# Nanobody substitutions against a Bacteroidota nuclear pore complex subunit

Target, a nuclear pore complex subunit from Bacteroidota: MGPLHIAPTVKTPEIVFQAEDQRLVLSGRSIPENAVDFYRPILDWAQGIPEDFKLTVQVQLEYFNTSSSKCLLDLFKRLEQSQSLEVQWYFDADDEDMLEAGEDYDHIVNVPFKFVEIDPEA

Starting nanobody, numbered sequentially along the chain: QVQLVESGGGLVQPGGSLRLSCAASGIIIDDAILGWYRQAPGKQRELVARSFTEDSTLYADSVKGRFTISRDNDKSTVYLQMNSLKPEDTAVYYCNIIYDPPATSRRVRSWGQGTQVTVSS

Predicted complex (target, then binder):
């Protein structure tokens, strides 16, 4: 697996592949002005994943714009070919929109989703 | 300002068909995520269909195989073709669009006013 590390900005999330844990983590805000350009290296990285590679994807986004939503769909569809993929979708307990977004992906793509509720008090 | 106006609802017998339309103004729907929701009396509003792209759609299990969401980008219109209608499909149907307005960084949802569909003998 190749490395992947994208530092966060005010408008773009941190993307980190943690090779020791076989884990891809997306965190922060995803509101890029050009989502296709931002997500292209992530999608290219995903193209190199071996079919038998076990990968966990943790999506810990605070929120995202519509163009990012489509790029995330493309990412999950690219990863759908992996035999051992799990998506862990994090959402604040009071964020019904984030939960619904994860549920939409779960229904569209053939990938197991685990929904992780974040307690605002924590 | 985005406005969504649903039409095409009405009274229909079980087994019948209806086509709902949602005319969008103030937005180019080409890149939007489109949806239809419904709310029956005494129930929570539920997602019926969503379209991310022409090739990526989802449907509630209760309507899968009977309902089809589609779009006409040139007319800025979202459709819901409803076939083999059942009394359980009786509800107010709402059009929904998710998009990125130019002035804000967050995606925004816009809703129509709803159109009544009644399926009864």
């Amino acid at each position: 697996m190749g490395p992947l590390h994208i530092a966060p900005t005010v408008k773009t999330p941190e993307i980190v592949f943690q090779a020791e844990d076989q884990r891809l983590v997306l965190s922060g805000r995803s509101i890029p002005e050009n989502a296709v350009d931002f997500y292209r290296p992530i999608l290219d990285w995903a193209q190199g994943i071996p079919e038998d590679f076990k990968l966990t994807v943790q999506v810990q986004l605070e929120y995202f714009n519509t163009s990012s939503s489509k790029c995330l769909l493309d990412l999950f569809k690219r990863l759908e070919q992996s035999q051992s993929l799990e998506v862990q979708w994090y959402f604040d307990a009071d964020d019904e929109d984030m939960l619904e977004a994860g549920e939409d992906y779960d229904h569209i793509v053939n990938v197991p989703f685990k929904f992780v509720e974040i307690d605002p008090e924590a | 300002q985005v406005q969504l106006v649903e039409s095409g609802g009405g009274l229909v017998q079980p087994g019948g068909s209806l086509r709902l339309s949602c005319a969008a103004s103030g937005i180019i729907i080409d890149d939007a995520i489109l949806g239809w929701y419904r709310q029956a009396p005494g129930k929570q509003r539920e997602l019926v269909a969503r379209s991310f792209t022409e090739d990526s759609t989802l449907y509630a299990d209760s309507v899968k195989g009977r309902f089809t969401i589609s779009r006409d980008n040139d007319k800025s219109t979202v459709y819901l073709q409803m076939n083999s209608l059942k009394p359980e499909d009786t509800a107010v149907y709402y059009c929904n669009i998710i998009y990125d307005p130019p002035a804000t960084s967050r995606r925004v949802r816009s809703w129509g006013q709803g159109t009544q569909v009644t399926v009864s003998s």

All structures and effects described here were computed, and these predictions have not been verified by measurement.

## 1. Asp31→Phe

Asp31, in the nanobody's CDR1, hydrogen-bonded through its backbone to target Lys70. With Phe here, predicted affinity fell. The backbone bond survived, but the ring found no partner, and binder Phe52 lost contact with target Tyr105. Removing a negative charge near the lysine may have contributed. The starting design remained the parent sequence.

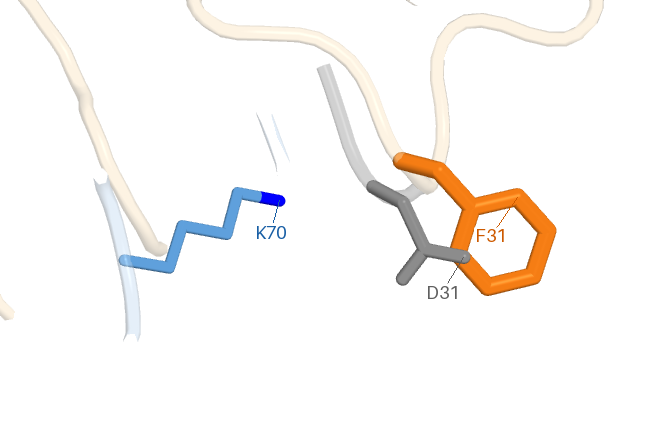
Asp31→Phe beside target Lys70, with the old side chain in gray, the new one in orange and target residues in blue. Throughout, dashed lines are the polar contacts of just the one model drawn; the text counts only contacts that most of the models share.

## 2. Ile33→Thr

Ile33 of CDR1 packed against target Thr66. The Thr candidate was predicted to bind far worse and could not be placed reliably on the target. The smaller, more polar side chain probably supplied too little hydrophobic packing. It was discarded.

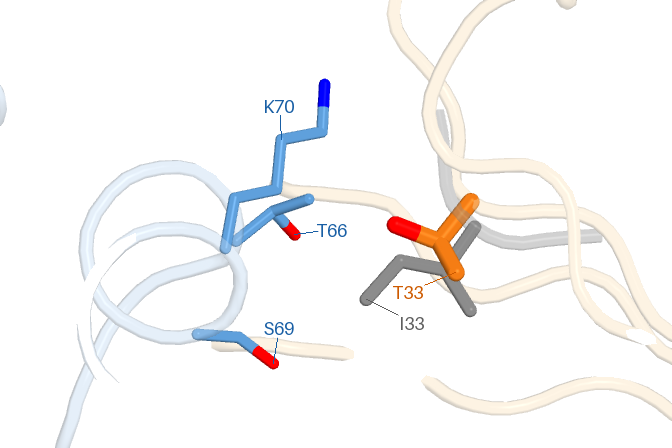
Ile33→Thr with target Thr66, Ser69 and Lys70.

## 3. Asp100→Gln

In CDR3, Asp100 lay against target Asn65 and Thr66, hydrogen-bonding to the Thr66 side chain and the backbones of Thr66 and Ser67. Gln was predicted to diminish binding sharply and was rejected. Its binding geometry was uncertain. A short carboxylate is well suited to accepting bonds from backbone NH groups at the start of a helix, a role that a longer, neutral amide probably could not fill.

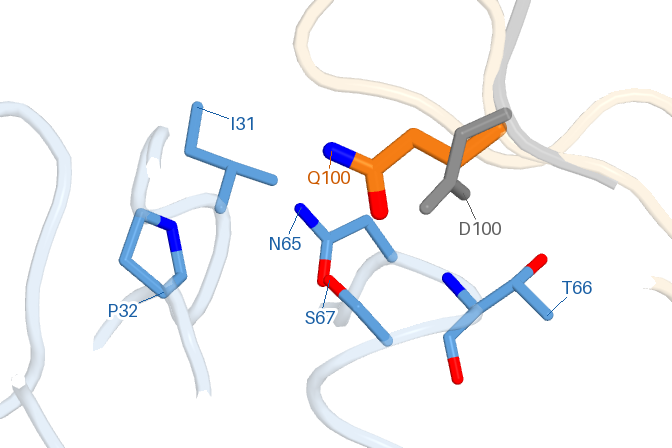
Asp100→Gln, overlaid on the parent pose, with target Asn65, Thr66 and Ser67.

## 4. Phe52→Tyr and Ser56→Arg

In CDR2, Phe52 packed against target Leu73, Asp104, Tyr105 and Ile108, while Ser56 hydrogen-bonded to target Lys77. Together, the substitutions left predicted affinity about the same, and neither was kept. Tyr52 retained the packing except against Tyr105 and added a hydrogen bond to Asp104. Arg56 lay along Leu73 and Lys77 and formed a salt bridge with target Asp74. Gains and losses may have cancelled.

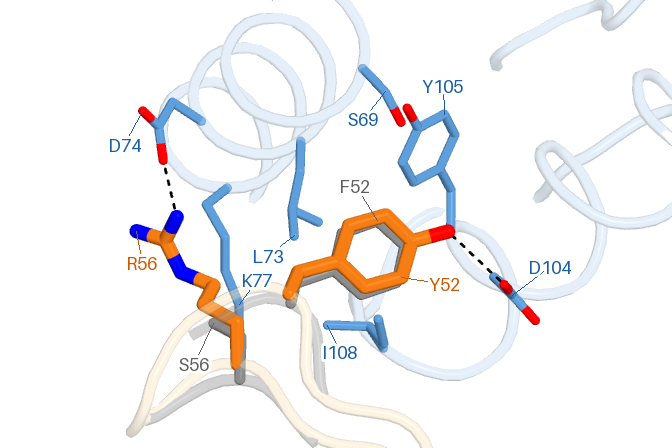
Phe52→Tyr and Ser56→Arg with target Leu73, Asp74, Lys77, Asp104 and Ile108.

## 5. Asp100→His and Ser105→Tyr

This candidate replaced two CDR3 residues: Asp100, bonded to target Thr66 and Ser67, and Ser105, which touched target Ile31. The predicted effect was strongly negative, and no dependable pose emerged. Losing the carboxylate could explain this, as in candidate 3, although the contribution of Tyr105 was not separable. The parent sequence was retained.

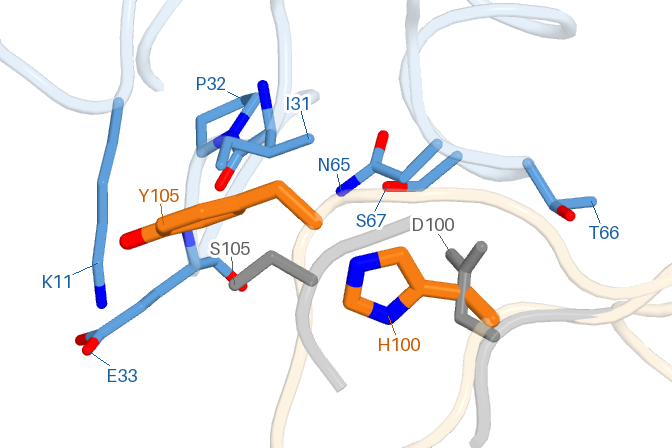
Asp100→His and Ser105→Tyr, overlaid on the parent pose, with target Ile31, Asn65, Thr66 and Ser67.

## 6. Asp100→Tyr and Ser105→Leu

The same residues, facing target Thr66 and Ile31 respectively, were exchanged for an aromatic and an aliphatic side chain. The candidate was expected to be a much weaker binder and was dropped. Its placement was again unresolved, suggesting that added nonpolar bulk could not replace the hydrogen bonds of Asp100.

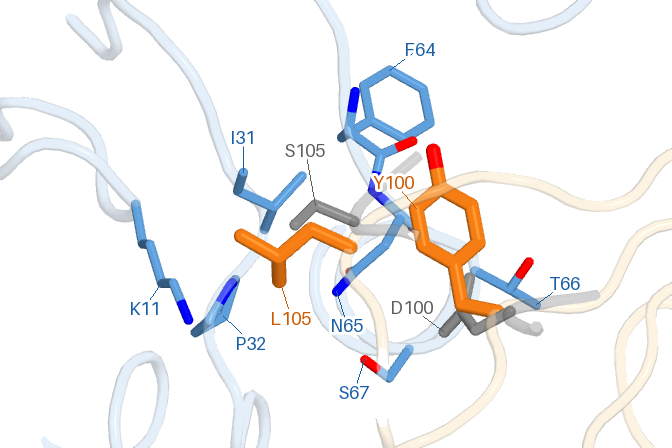
Asp100→Tyr and Ser105→Leu, overlaid on the parent pose, with target Ile31, Asn65, Thr66 and Ser67.

## 7. Arg107→Asn and Arg109→Val

Further along CDR3, Arg107 rested on target Phe64, Asn65 and Thr66, and Arg109 formed salt bridges with target Asp97 and Glu100. The candidate was predicted to bind worse and was not adopted. Asn107 hydrogen-bonded to target Tyr63 and Thr66, but Val109 made no lasting contact. Binder Arg106 also approached the like-charged target Arg29, and binder Tyr37 lost its bond to Glu100. The decline could not be assigned to either substitution alone.

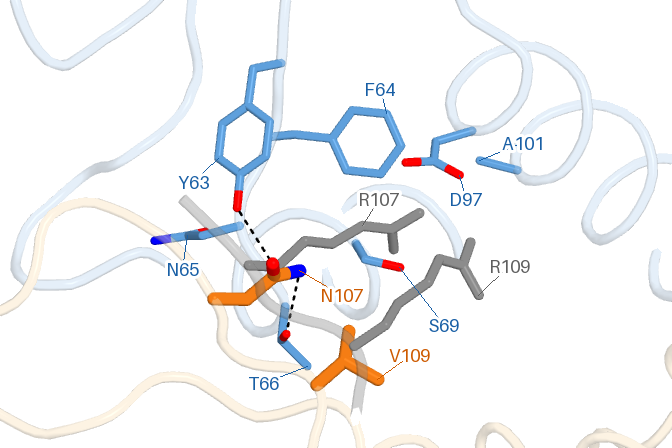
Arg107→Asn and Arg109→Val with target Tyr63, Phe64, Thr66 and Asp97.

## 8. Arg107→Gln

Here Arg107, which lay across target residues Phe64 to Thr66, was replaced alone. Predicted affinity rose, and the candidate became the parent sequence. Gln107 packed against Phe64 and Asn65, made a backbone-to-backbone hydrogen bond with Phe64, and bonded to target Thr66 and Ser69. A neutral amide, able both to donate and to accept hydrogen bonds, probably suited these hydroxyl-bearing residues better. Elsewhere, binder Tyr37 switched from target Glu100 to Asp104, and binder Arg50 lost its salt bridge with Glu100.

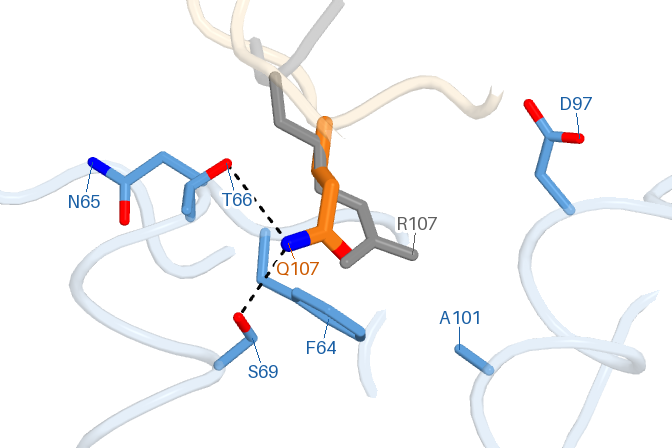
Arg107→Gln with target Phe64, Asn65, Thr66 and Ser69.

## 9. Ser56→Ala

In the new parent sequence, Ser56 of CDR2 only grazed target Leu73. The predicted effect of Ala was neutral, and Ser was kept. Ala56 made the same marginal contact, suggesting that the hydroxyl contributed little.

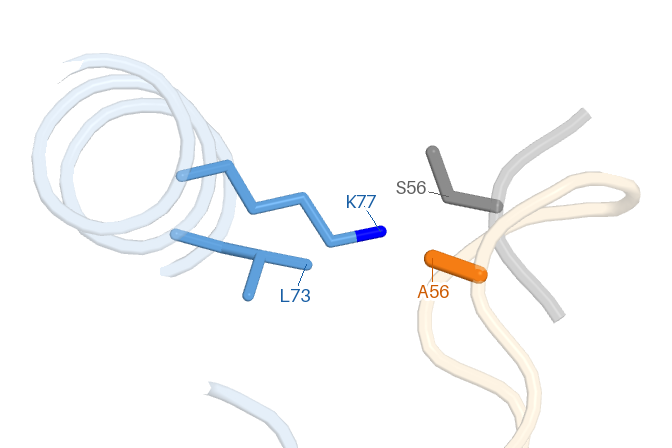
Ser56→Ala with target Leu73 and Lys77.

## 10. Ala32→Gly and Arg109→Glu

Ala32 of CDR1 had no stable target contact, whereas Arg109 now packed against target Glu100 and Ala101 and paired with Asp104. The substitutions were together predicted to boost binding, and both entered the parent sequence. The pose shifted: the backbones of binder Gly32 and Asp30 bonded to target Lys70 in place of Asp31, and binder Arg50 regained its salt bridge with Glu100. Glu109 made no persistent contact. Glycine may have let CDR1 settle around the lysine, but neither substitution was tested alone.

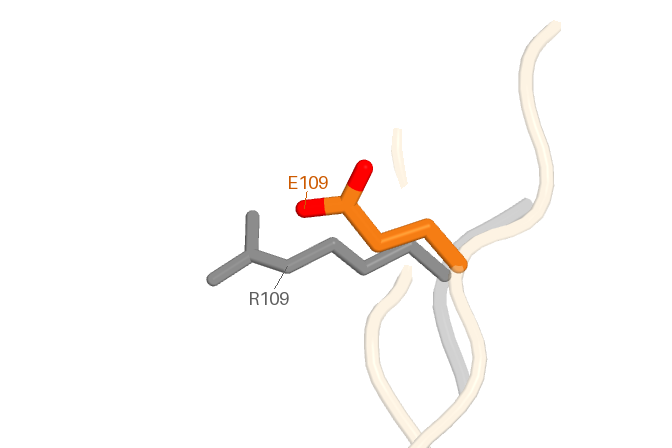
Arg109→Glu, with the earlier binder overlaid on the new pose and no target residue near enough to be drawn.

## 11. Ser105→Asn

Ser105 of CDR3 now hydrogen-bonded through its backbone to target Asn65. The Asn candidate was expected to be a stronger binder and was carried forward as the parent sequence. Asn105 kept that bond, added another to Asn65, and reached the backbones of target Ile31 and Pro32. Its amide apparently bridged two target loops that the shorter serine could not span.

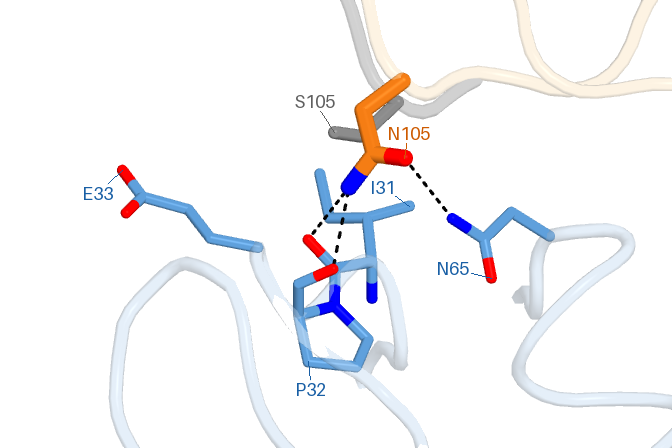
Ser105→Asn with target Ile31, Pro32 and Asn65.

## 12. Asp31→Glu

Asp31 of CDR1 was by now only in light contact with target Thr66 and Lys70. Predicted affinity was essentially unchanged with Glu, and Asp was retained. Glu31 was equally peripheral and preserved the charge, which probably explained the tolerance.

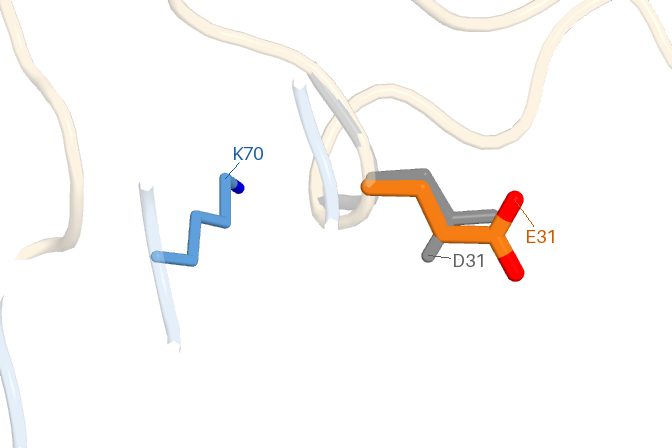
Asp31→Glu beside target Lys70.

## 13. Gly32→Asp

The backbone of Gly32 in CDR1 hydrogen-bonded to target Lys70. With Asp, the candidate was predicted to bind much worse and was set aside. Asp32 scarcely reached the lysine, and binder Asp31 took over the backbone bond. Despite its complementary charge, the side chain may have disturbed a loop shape that glycine allowed.

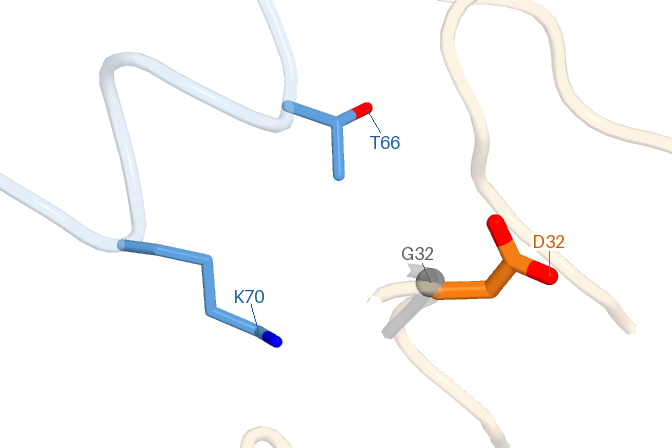
Gly32→Asp with target Thr66 and Lys70.

## 14. Leu58→Asp

Leu58 of CDR2 packed against target Asp104 and Ile108. Predicted affinity fell steeply with Asp, so Leu stayed. Asp58 bonded to target His107 and still touched Ile108, but placed a negative charge beside Asp104. The link from binder Arg50 to target Glu100 was lost, as was one from binder Ser56 to target Lys77. Repulsion and poorer hydrophobic packing were the likely causes.

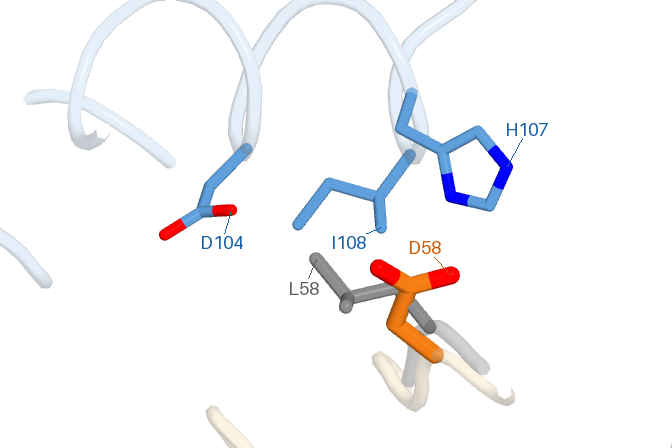
Leu58→Asp with target Asp104, His107 and Ile108.

## 15. Gly32→Glu and Asn105→Ser

Gly32 bonded to target Lys70, and Asn105 linked target Ile31, Pro32 and Asn65. Replacing both had a large negative predicted effect, and the parent sequence stood. Glu32 made little contact with Lys70, although binder Asp31 gained a salt bridge to it. Ser105 kept only the backbone bond to Asn65. Candidates 11 and 13 suggested that both substitutions contributed.

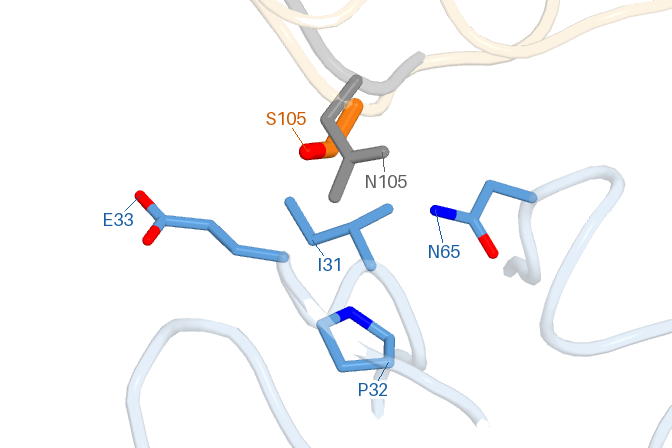
Asn105→Ser with target Ile31, Pro32 and Asn65.

## 16. Phe52→Gln

Phe52 of CDR2 covered target Leu73, Asp104 and Ile108, and its backbone bonded to target Lys70. Gln was predicted to diminish binding greatly, gave no trustworthy pose and was not kept. Since Tyr had been tolerated in candidate 4, this largely nonpolar patch probably favored an aromatic ring over a flexible amide.

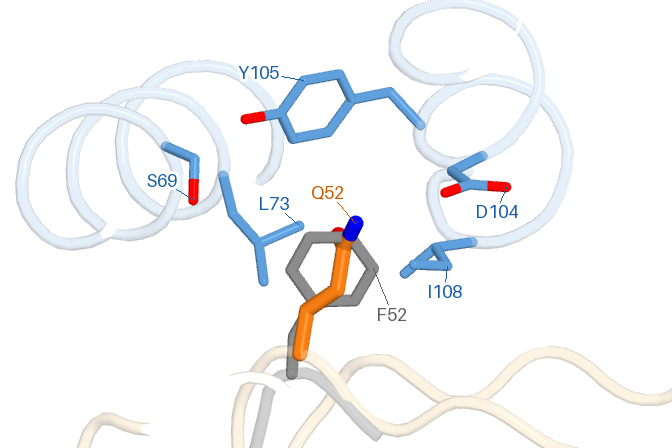
Phe52→Gln, overlaid on the parent pose, with target Leu73, Asp104 and Ile108.

## Final design and target preferences

Candidate 11 was the best overall, carrying Ala32→Gly, Ser105→Asn, Arg107→Gln and Arg109→Glu. It was predicted to bind far better than the starting nanobody, with a confidently modelled interface.

Final sequence: QVQLVESGGGLVQPGGSLRLSCAASGIIIDDGILGWYRQAPGKQRELVARSFTEDSTLYADSVKGRFTISRDNDKSTVYLQMNSLKPEDTAVYYCNIIYDPPATNRQVESWGQGTQVTVSS

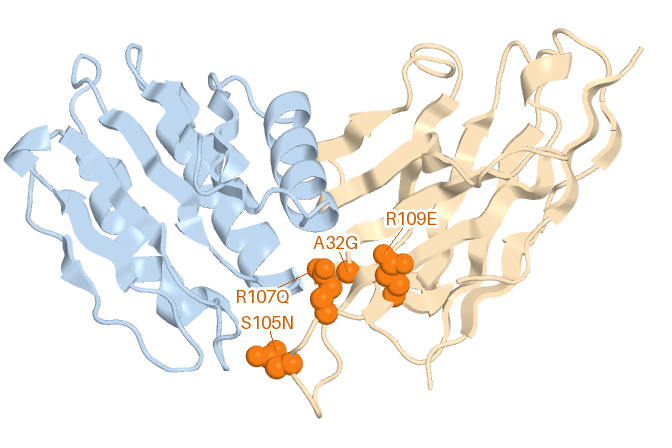
The final complex, with the target in pale blue, the binder in pale orange and side chains that differ from the start as orange spheres.

Around target Asn65, Thr66 and Ser67, the predictions favored closely fitted hydrogen bonding from CDR3: a short carboxylate at binder position 100, supported by the neutral amides of Asn105 and Gln107. In CDR1, they favored hydrophobic Ile33 against target Thr66 and Gly32 beside target Lys70. The target's Leu73 and Ile108 patch was best served by an aromatic residue at binder position 52 and nonpolar Leu58. Binder Arg50 paired with target Glu100 and Asp104, although it was never varied.

The predictions disfavored replacing binder Asp100, making positions 33 or 52 small and polar or nonaromatic and polar, respectively, and placing acids at 32 or 58. Binder position 56 was permissive, and position 31 accepted Glu but fared worse with Phe.